Engineer: What surface does this antibody Fv cover on its target, a Sel1 repeat family protein from Flavobacterium pectinovorum?
Target: MNTYKETRGILLMLYSEVELSEEKKLTFYNEYIYKIRKLAYSGNTDAQYDLAQHYEDIGFLGDPNPCFNNSKRFYWYLKAAKNNNGAAYNNLADLTERGDGCEMDLNKALDYYKKSMELGDALGKKNYKKMLRDLNKGGIYNAL
Starting Fv: VH: QVQLVESGPGRVKPSQTLSLTCTVSGDRKMNNYEKLNWIRQPAGKELEWIGRIHGLGVPYYNPSLKSRVTISVDRSKNEFSLTLNSVTAADTAVYFCGREGFGGSIGYWGQGTLVTVSS VL: AIQMTQSPSTLSASVGDRVTITCRASQDVYKRVAWYQQKPGKAPKLLIYDASKLESGVPTRFSGSGSGTEFTLTISSLQPDDFASYYCQQSRRLTTFGRGTKVEIK

Analyst: It spans several helices and their connecting loops, from a hydrophobic patch at Leu11, Leu12 and Tyr15, past Gln53 and Phe60, to an acidic stretch around Asp94. Every structure and binding verdict here is computed rather than measured. H: and L: mark the binder's heavy and light chains, each numbered sequentially; unprefixed residues are the target's.

Engineer: How does a mutant with H:p.His54Asn, H:p.Leu56Arg and H:p.Phe102Gln compare with the parent, our best design so far?

Analyst: It ranks far lower, with no reliable placement on the target. In the parent, H:His54 and H:Leu56 of CDR-H2 cover the hydrophobic patch, while H:Phe102 of CDR-H3 rests against Asp63 and Pro64. Polar replacements plausibly suit these contacts poorly.

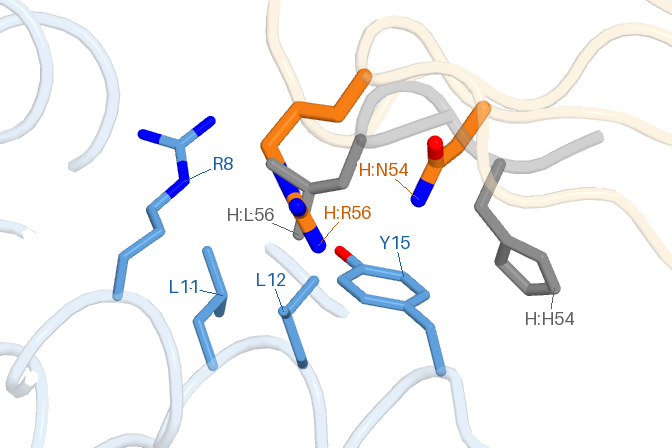
H:p.Leu56Arg and H:p.His54Asn near Leu11, Leu12 and Tyr15, with old side chains gray, new ones orange and target residues blue. Here and below, any dashes link polar atoms that lie close in one sampled model; some don't hold up in repeat predictions, and the text doesn't count them.

Engineer: What about H:p.Asn31Met with H:p.Arg99Leu?

Analyst: This comes out far behind in the prediction, its position uncertain. H:Asn31 in CDR-H1 touches Gln53 and hydrogen-bonds to the Ile58 backbone, a bond methionine's side chain cannot replace. H:Arg99 only grazes Ile58, but could matter for CDR-H3's shape.

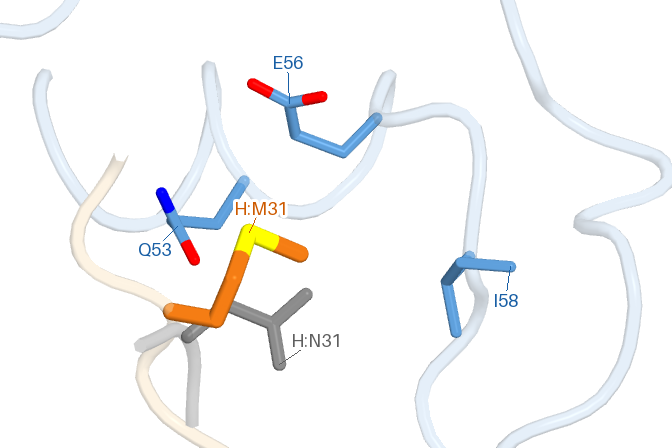
H:p.Asn31Met beside Gln53, Glu56 and Ile58.

Engineer: And H:p.Tyr33Leu with L:p.Leu94Ser?

Analyst: They are expected to reduce affinity greatly, and no trustworthy complex emerges. H:Tyr33 nestles among Leu11, Tyr29, Gln53, Gly59 and Phe60, whereas L:Leu94 in CDR-L3 has no consistent partner. Losing the broad ring seems the likelier cause.

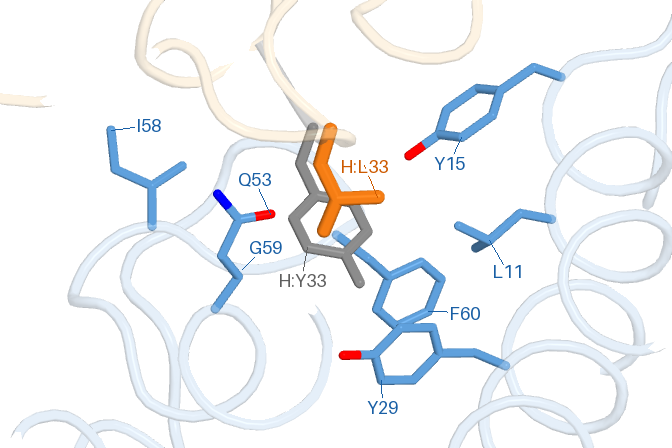
H:p.Tyr33Leu among Leu11, Tyr29, Gln53 and Phe60.

Engineer: Where do H:p.Leu56Ser and L:p.Arg93Tyr land?

Analyst: Far lower in the ranking, without a dependable pose. Serine offers the hydrophobic patch little to touch, and tyrosine cannot reproduce the salt bridge from L:Arg93 to Glu19. Either could be responsible.

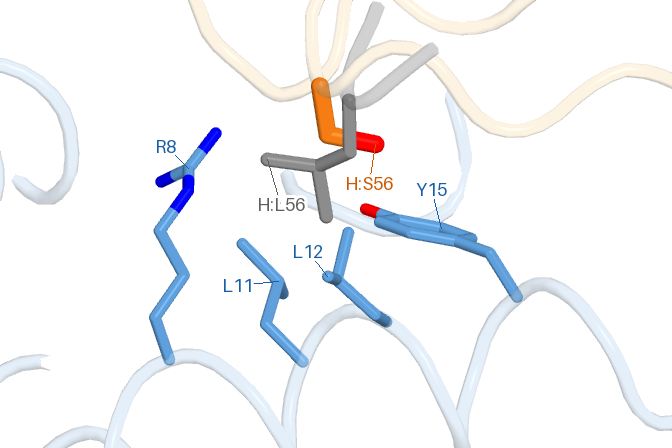
H:p.Leu56Ser near Leu11, Leu12 and Tyr15.

Engineer: Take H:p.Tyr33Pro with H:p.Phe102Tyr.

Analyst: The prediction puts this mutant far behind and cannot settle its placement. Proline removes the well-surrounded H:Tyr33 ring and constrains the backbone, probably a bigger disturbance than adding a hydroxyl near Pro64.

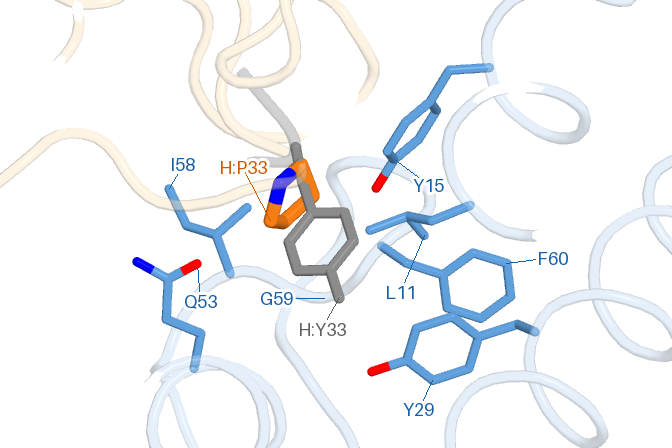
H:p.Tyr33Pro among Leu11, Tyr29, Gly59 and Phe60.

Engineer: What of H:p.Arg99Ile, L:p.Tyr30His and L:p.Arg93His?

Analyst: A large drop in affinity is expected, and the docking is unresolved. Mostly neutral histidine is a poor substitute for arginine opposite Glu19. H:Arg99 and L:Tyr30 hardly engage the target, so contacts say little about their share.

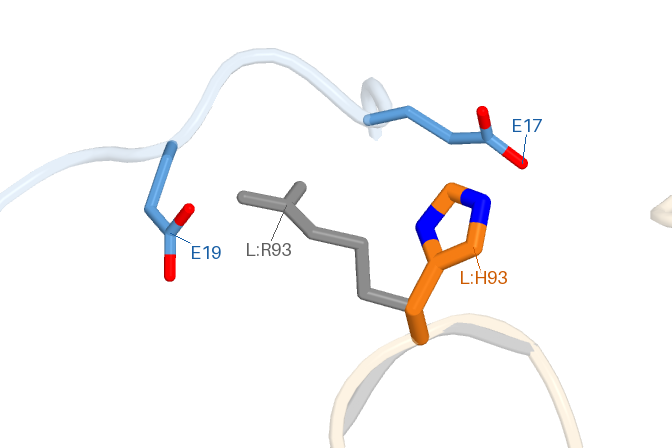
L:p.Arg93His near Glu17 and Glu19, with the mutant laid onto the parent's pose.

Engineer: How do H:p.Asp27Arg and H:p.His54Phe fare?

Analyst: They rank far higher, and this mutant becomes the parent. H:Asp27 in CDR-H1 puts negative charge beside Asp94 and Glu97. Arginine keeps the backbone hydrogen bonds to Asn90 and Asn127, lies against Tyr113 and forms salt bridges with Glu97 and Asp134, despite nearby Lys130. H:Phe54 retains the Tyr15 contact. Turning repulsion into attraction looks like the main benefit, although neither mutation appears alone.

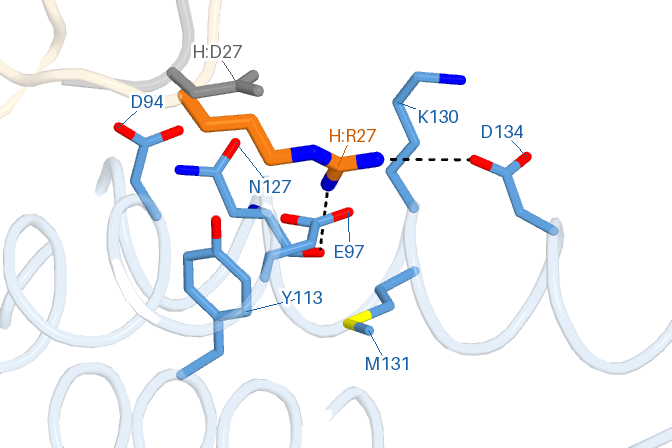
H:p.Asp27Arg among Asp94, Glu97, Tyr113 and Asp134.

Engineer: From there, H:p.Arg28Ser with H:p.Lys29Leu?

Analyst: That comes out behind in the prediction. H:Arg28 pairs with Glu56 and Asp57; H:Lys29 pairs with Asp121 and leans on Ala87 and Leu123. Neither replacement holds a lasting contact, and H:Arg27 trades Glu97 for Glu56, suggesting the loop loses its anchoring.

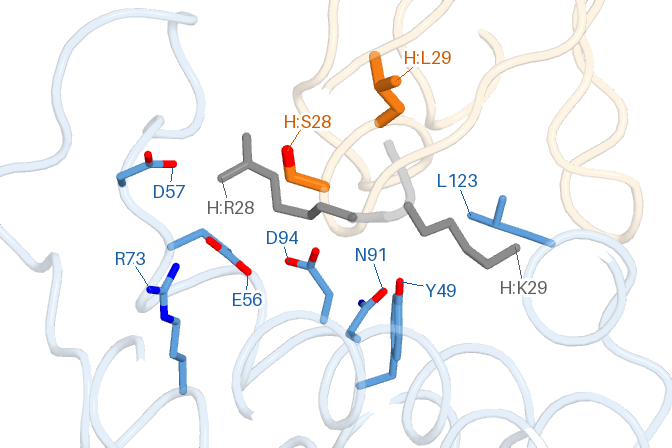
H:p.Arg28Ser and H:p.Lys29Leu near Glu56, Asp57 and Leu123.

Engineer: Consider H:p.Arg28Gln, H:p.Tyr33Ala and H:p.Phe102Ile.

Analyst: Together they are expected to reduce affinity. Glutamine exchanges the salt bridges for a hydrogen bond to Asp94, and isoleucine still meets Pro64. Alanine keeps only Phe60 of the tyrosine's many neighbours, which may be the main cost.

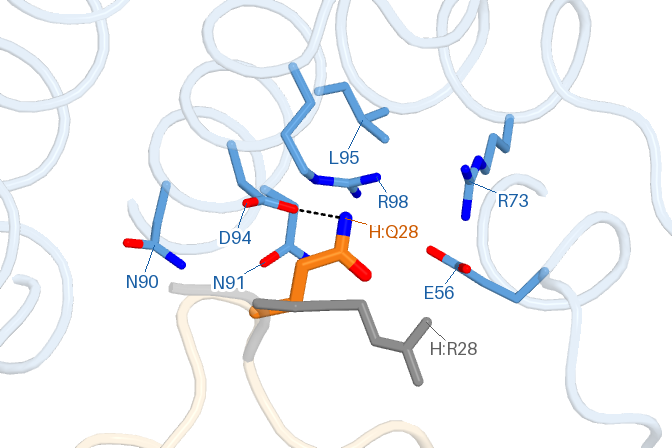
H:p.Arg28Gln near Glu56, Asn91 and Asp94.

Engineer: What happens with H:p.Arg28Asn, H:p.Phe54Tyr and L:p.Arg93Lys?

Analyst: The ranking is essentially level, so the parent stays. H:Asn28 hydrogen-bonds to Asn90, Glu97, Tyr113 and Asn127, while H:Arg27 loses contacts there, perhaps an even exchange. H:Tyr54 still meets Tyr15, and L:Lys93 touches Glu19 without the salt bridge.

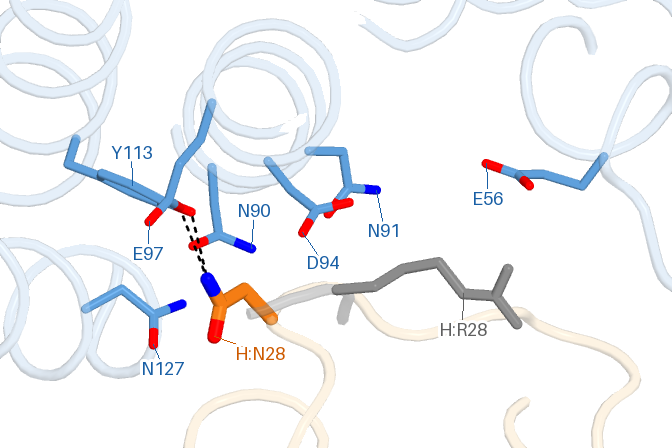
H:p.Arg28Asn among Asn90, Glu97, Tyr113 and Asn127.

Engineer: And H:p.Lys29Arg with H:p.Phe102Met?

Analyst: This pair comes out ahead in the prediction and is carried forward. Arginine preserves lysine's contacts with Ala87, Leu123 and Asp121, plus the backbone bond to Asn91. Methionine lies against Pro64, as phenylalanine does. The unchanged partners leave the gain unexplained.

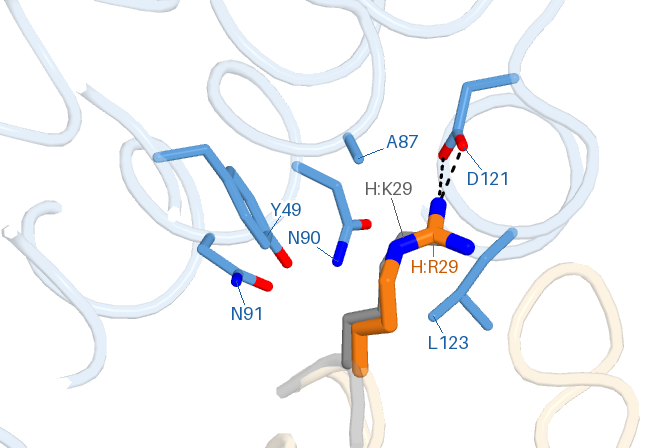
H:p.Lys29Arg near Ala87, Asn91, Asp121 and Leu123.

Engineer: What do H:p.Met30Gln and H:p.Tyr33Lys do?

Analyst: The mutant ranks far lower. Previously unengaged position H:30 gains a backbone hydrogen bond to Gln53, and lysine bonds to the Gln53 and Ile58 backbones but loses Leu11. The pose shifts, with H:Arg28 taking Glu97 from H:Arg27. New polar bonds apparently cannot replace the ring's fit.

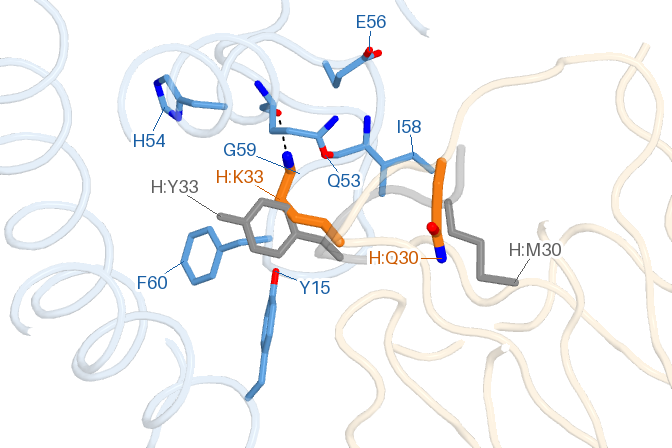
H:p.Tyr33Lys and H:p.Met30Gln near Gln53, Ile58 and Phe60.

Engineer: How about H:p.Arg28Asn, H:p.Leu56Val and H:p.Tyr60His?

Analyst: They are expected to enhance affinity, and they join the parent. H:Val56 keeps Leu11 and Tyr15, adding Leu12 and a backbone hydrogen bond to Arg8. H:His60, also in CDR-H2, keeps its bond to the Tyr15 backbone and reaches Val18. H:Asn28 only brushes the target, giving up salt bridges but also escaping Arg73 and Arg98. Closer fit and less repulsion may both contribute.

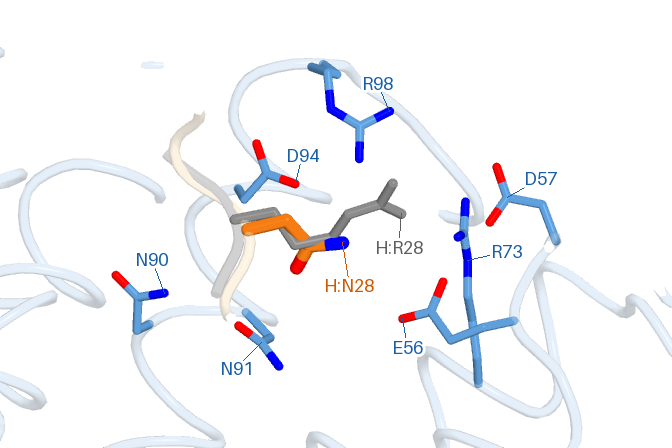
H:p.Arg28Asn near Glu56, Asp57, Arg73 and Arg98.

Engineer: Where does H:p.Val56Phe with H:p.Met102Ile stand?

Analyst: Behind the parent in the prediction. Phenylalanine touches Arg8, Leu11 and Tyr15 but loses Leu12 and the backbone bond, and H:Asn32 loses a hydrogen bond to Gln53. The ring may be too bulky, though isoleucine, still against Pro64, could share the blame.

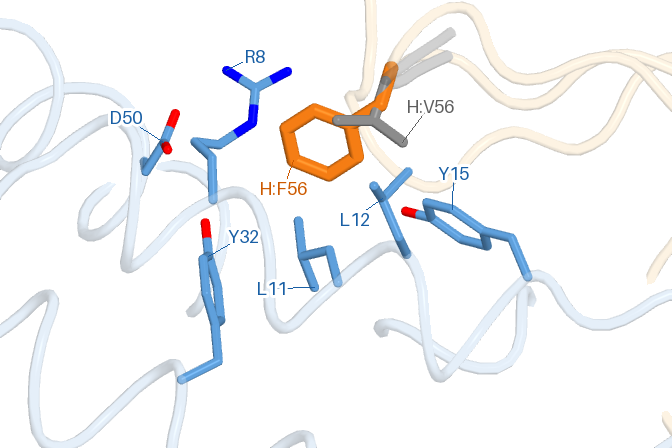
H:p.Val56Phe near Arg8, Leu11, Leu12 and Tyr15.

Engineer: What about H:p.Phe54Gly and L:p.Arg93Phe?

Analyst: Affinity is expected to fall sharply. Glycine abandons Tyr15, and phenylalanine touches Glu19 without pairing with its charge. Since the level mutant with L:Lys93 also lacks that salt bridge, the missing ring at H:54 may weigh more.

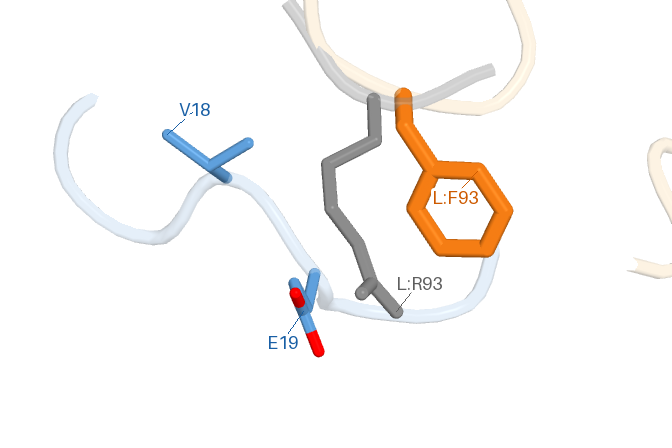
L:p.Arg93Phe beside Val18 and Glu19.

Engineer: And H:p.Arg29Leu with L:p.Leu94Asp?

Analyst: These rank far lower. H:Leu29 lets go of Ala87, Asn91, Asp121 and Leu123, and aspartate drops the hydrophobic contact L:Leu94 now makes with Val18. H:Arg27 again loses Glu97, as in the other H:Leu29 mutant, suggesting that a positive side chain at H:29 steadies the loop.

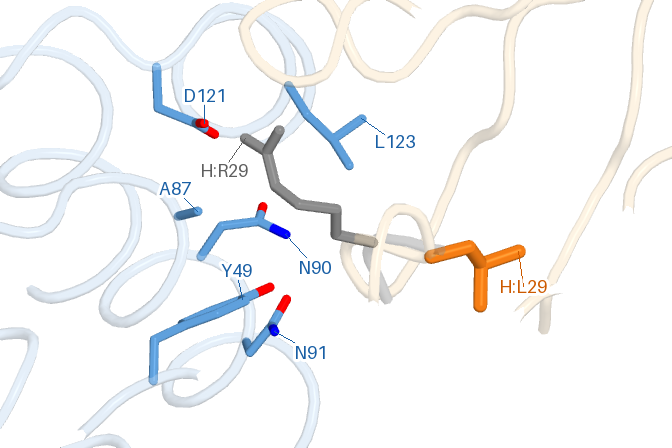
H:p.Arg29Leu near Ala87, Asp121 and Leu123.

Engineer: Which design is best overall?

Analyst: The one carrying H:p.Asp27Arg, H:p.Arg28Asn, H:p.Lys29Arg, H:p.His54Phe, H:p.Leu56Val, H:p.Tyr60His and H:p.Phe102Met. It ranks far higher than the start, with a confidently predicted interface.
Final Fv: VH: QVQLVESGPGRVKPSQTLSLTCTVSGRNRMNNYEKLNWIRQPAGKELEWIGRIFGVGVPHYNPSLKSRVTISVDRSKNEFSLTLNSVTAADTAVYFCGREGMGGSIGYWGQGTLVTVSS VL: AIQMTQSPSTLSASVGDRVTITCRASQDVYKRVAWYQQKPGKAPKLLIYDASKLESGVPTRFSGSGSGTEFTLTISSLQPDDFASYYCQQSRRLTTFGRGTKVEIK

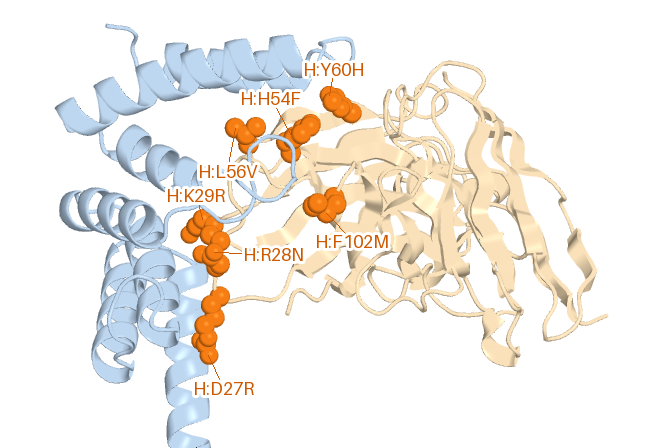
The whole final complex, with the target pale blue, the binder pale orange and side chains that differ from the start as orange spheres.

Engineer: So what does this target want from a binder?

Analyst: The predictions favor arginine at H:27 facing Glu97 and Asp134, and a long positive side chain at H:29 for Asp121, while H:28 can be a neutral asparagine. In the middle, they favor asparagines at H:31 and H:32 by Gln53, and tyrosine at H:33 between Leu11 and Phe60. The hydrophobic patch suits an aromatic ring at H:54 and a compact nonpolar residue at H:56. Histidine at H:60 by Val18, methionine at H:102 on Pro64 and a positive residue at L:93 near Glu19 complete the set.

They argue against negative charge at H:27, leucine at H:29, removing the rings at H:33 or H:54, and polar or bulky residues at H:56. Because every mutant combines mutations, each preference remains an inference.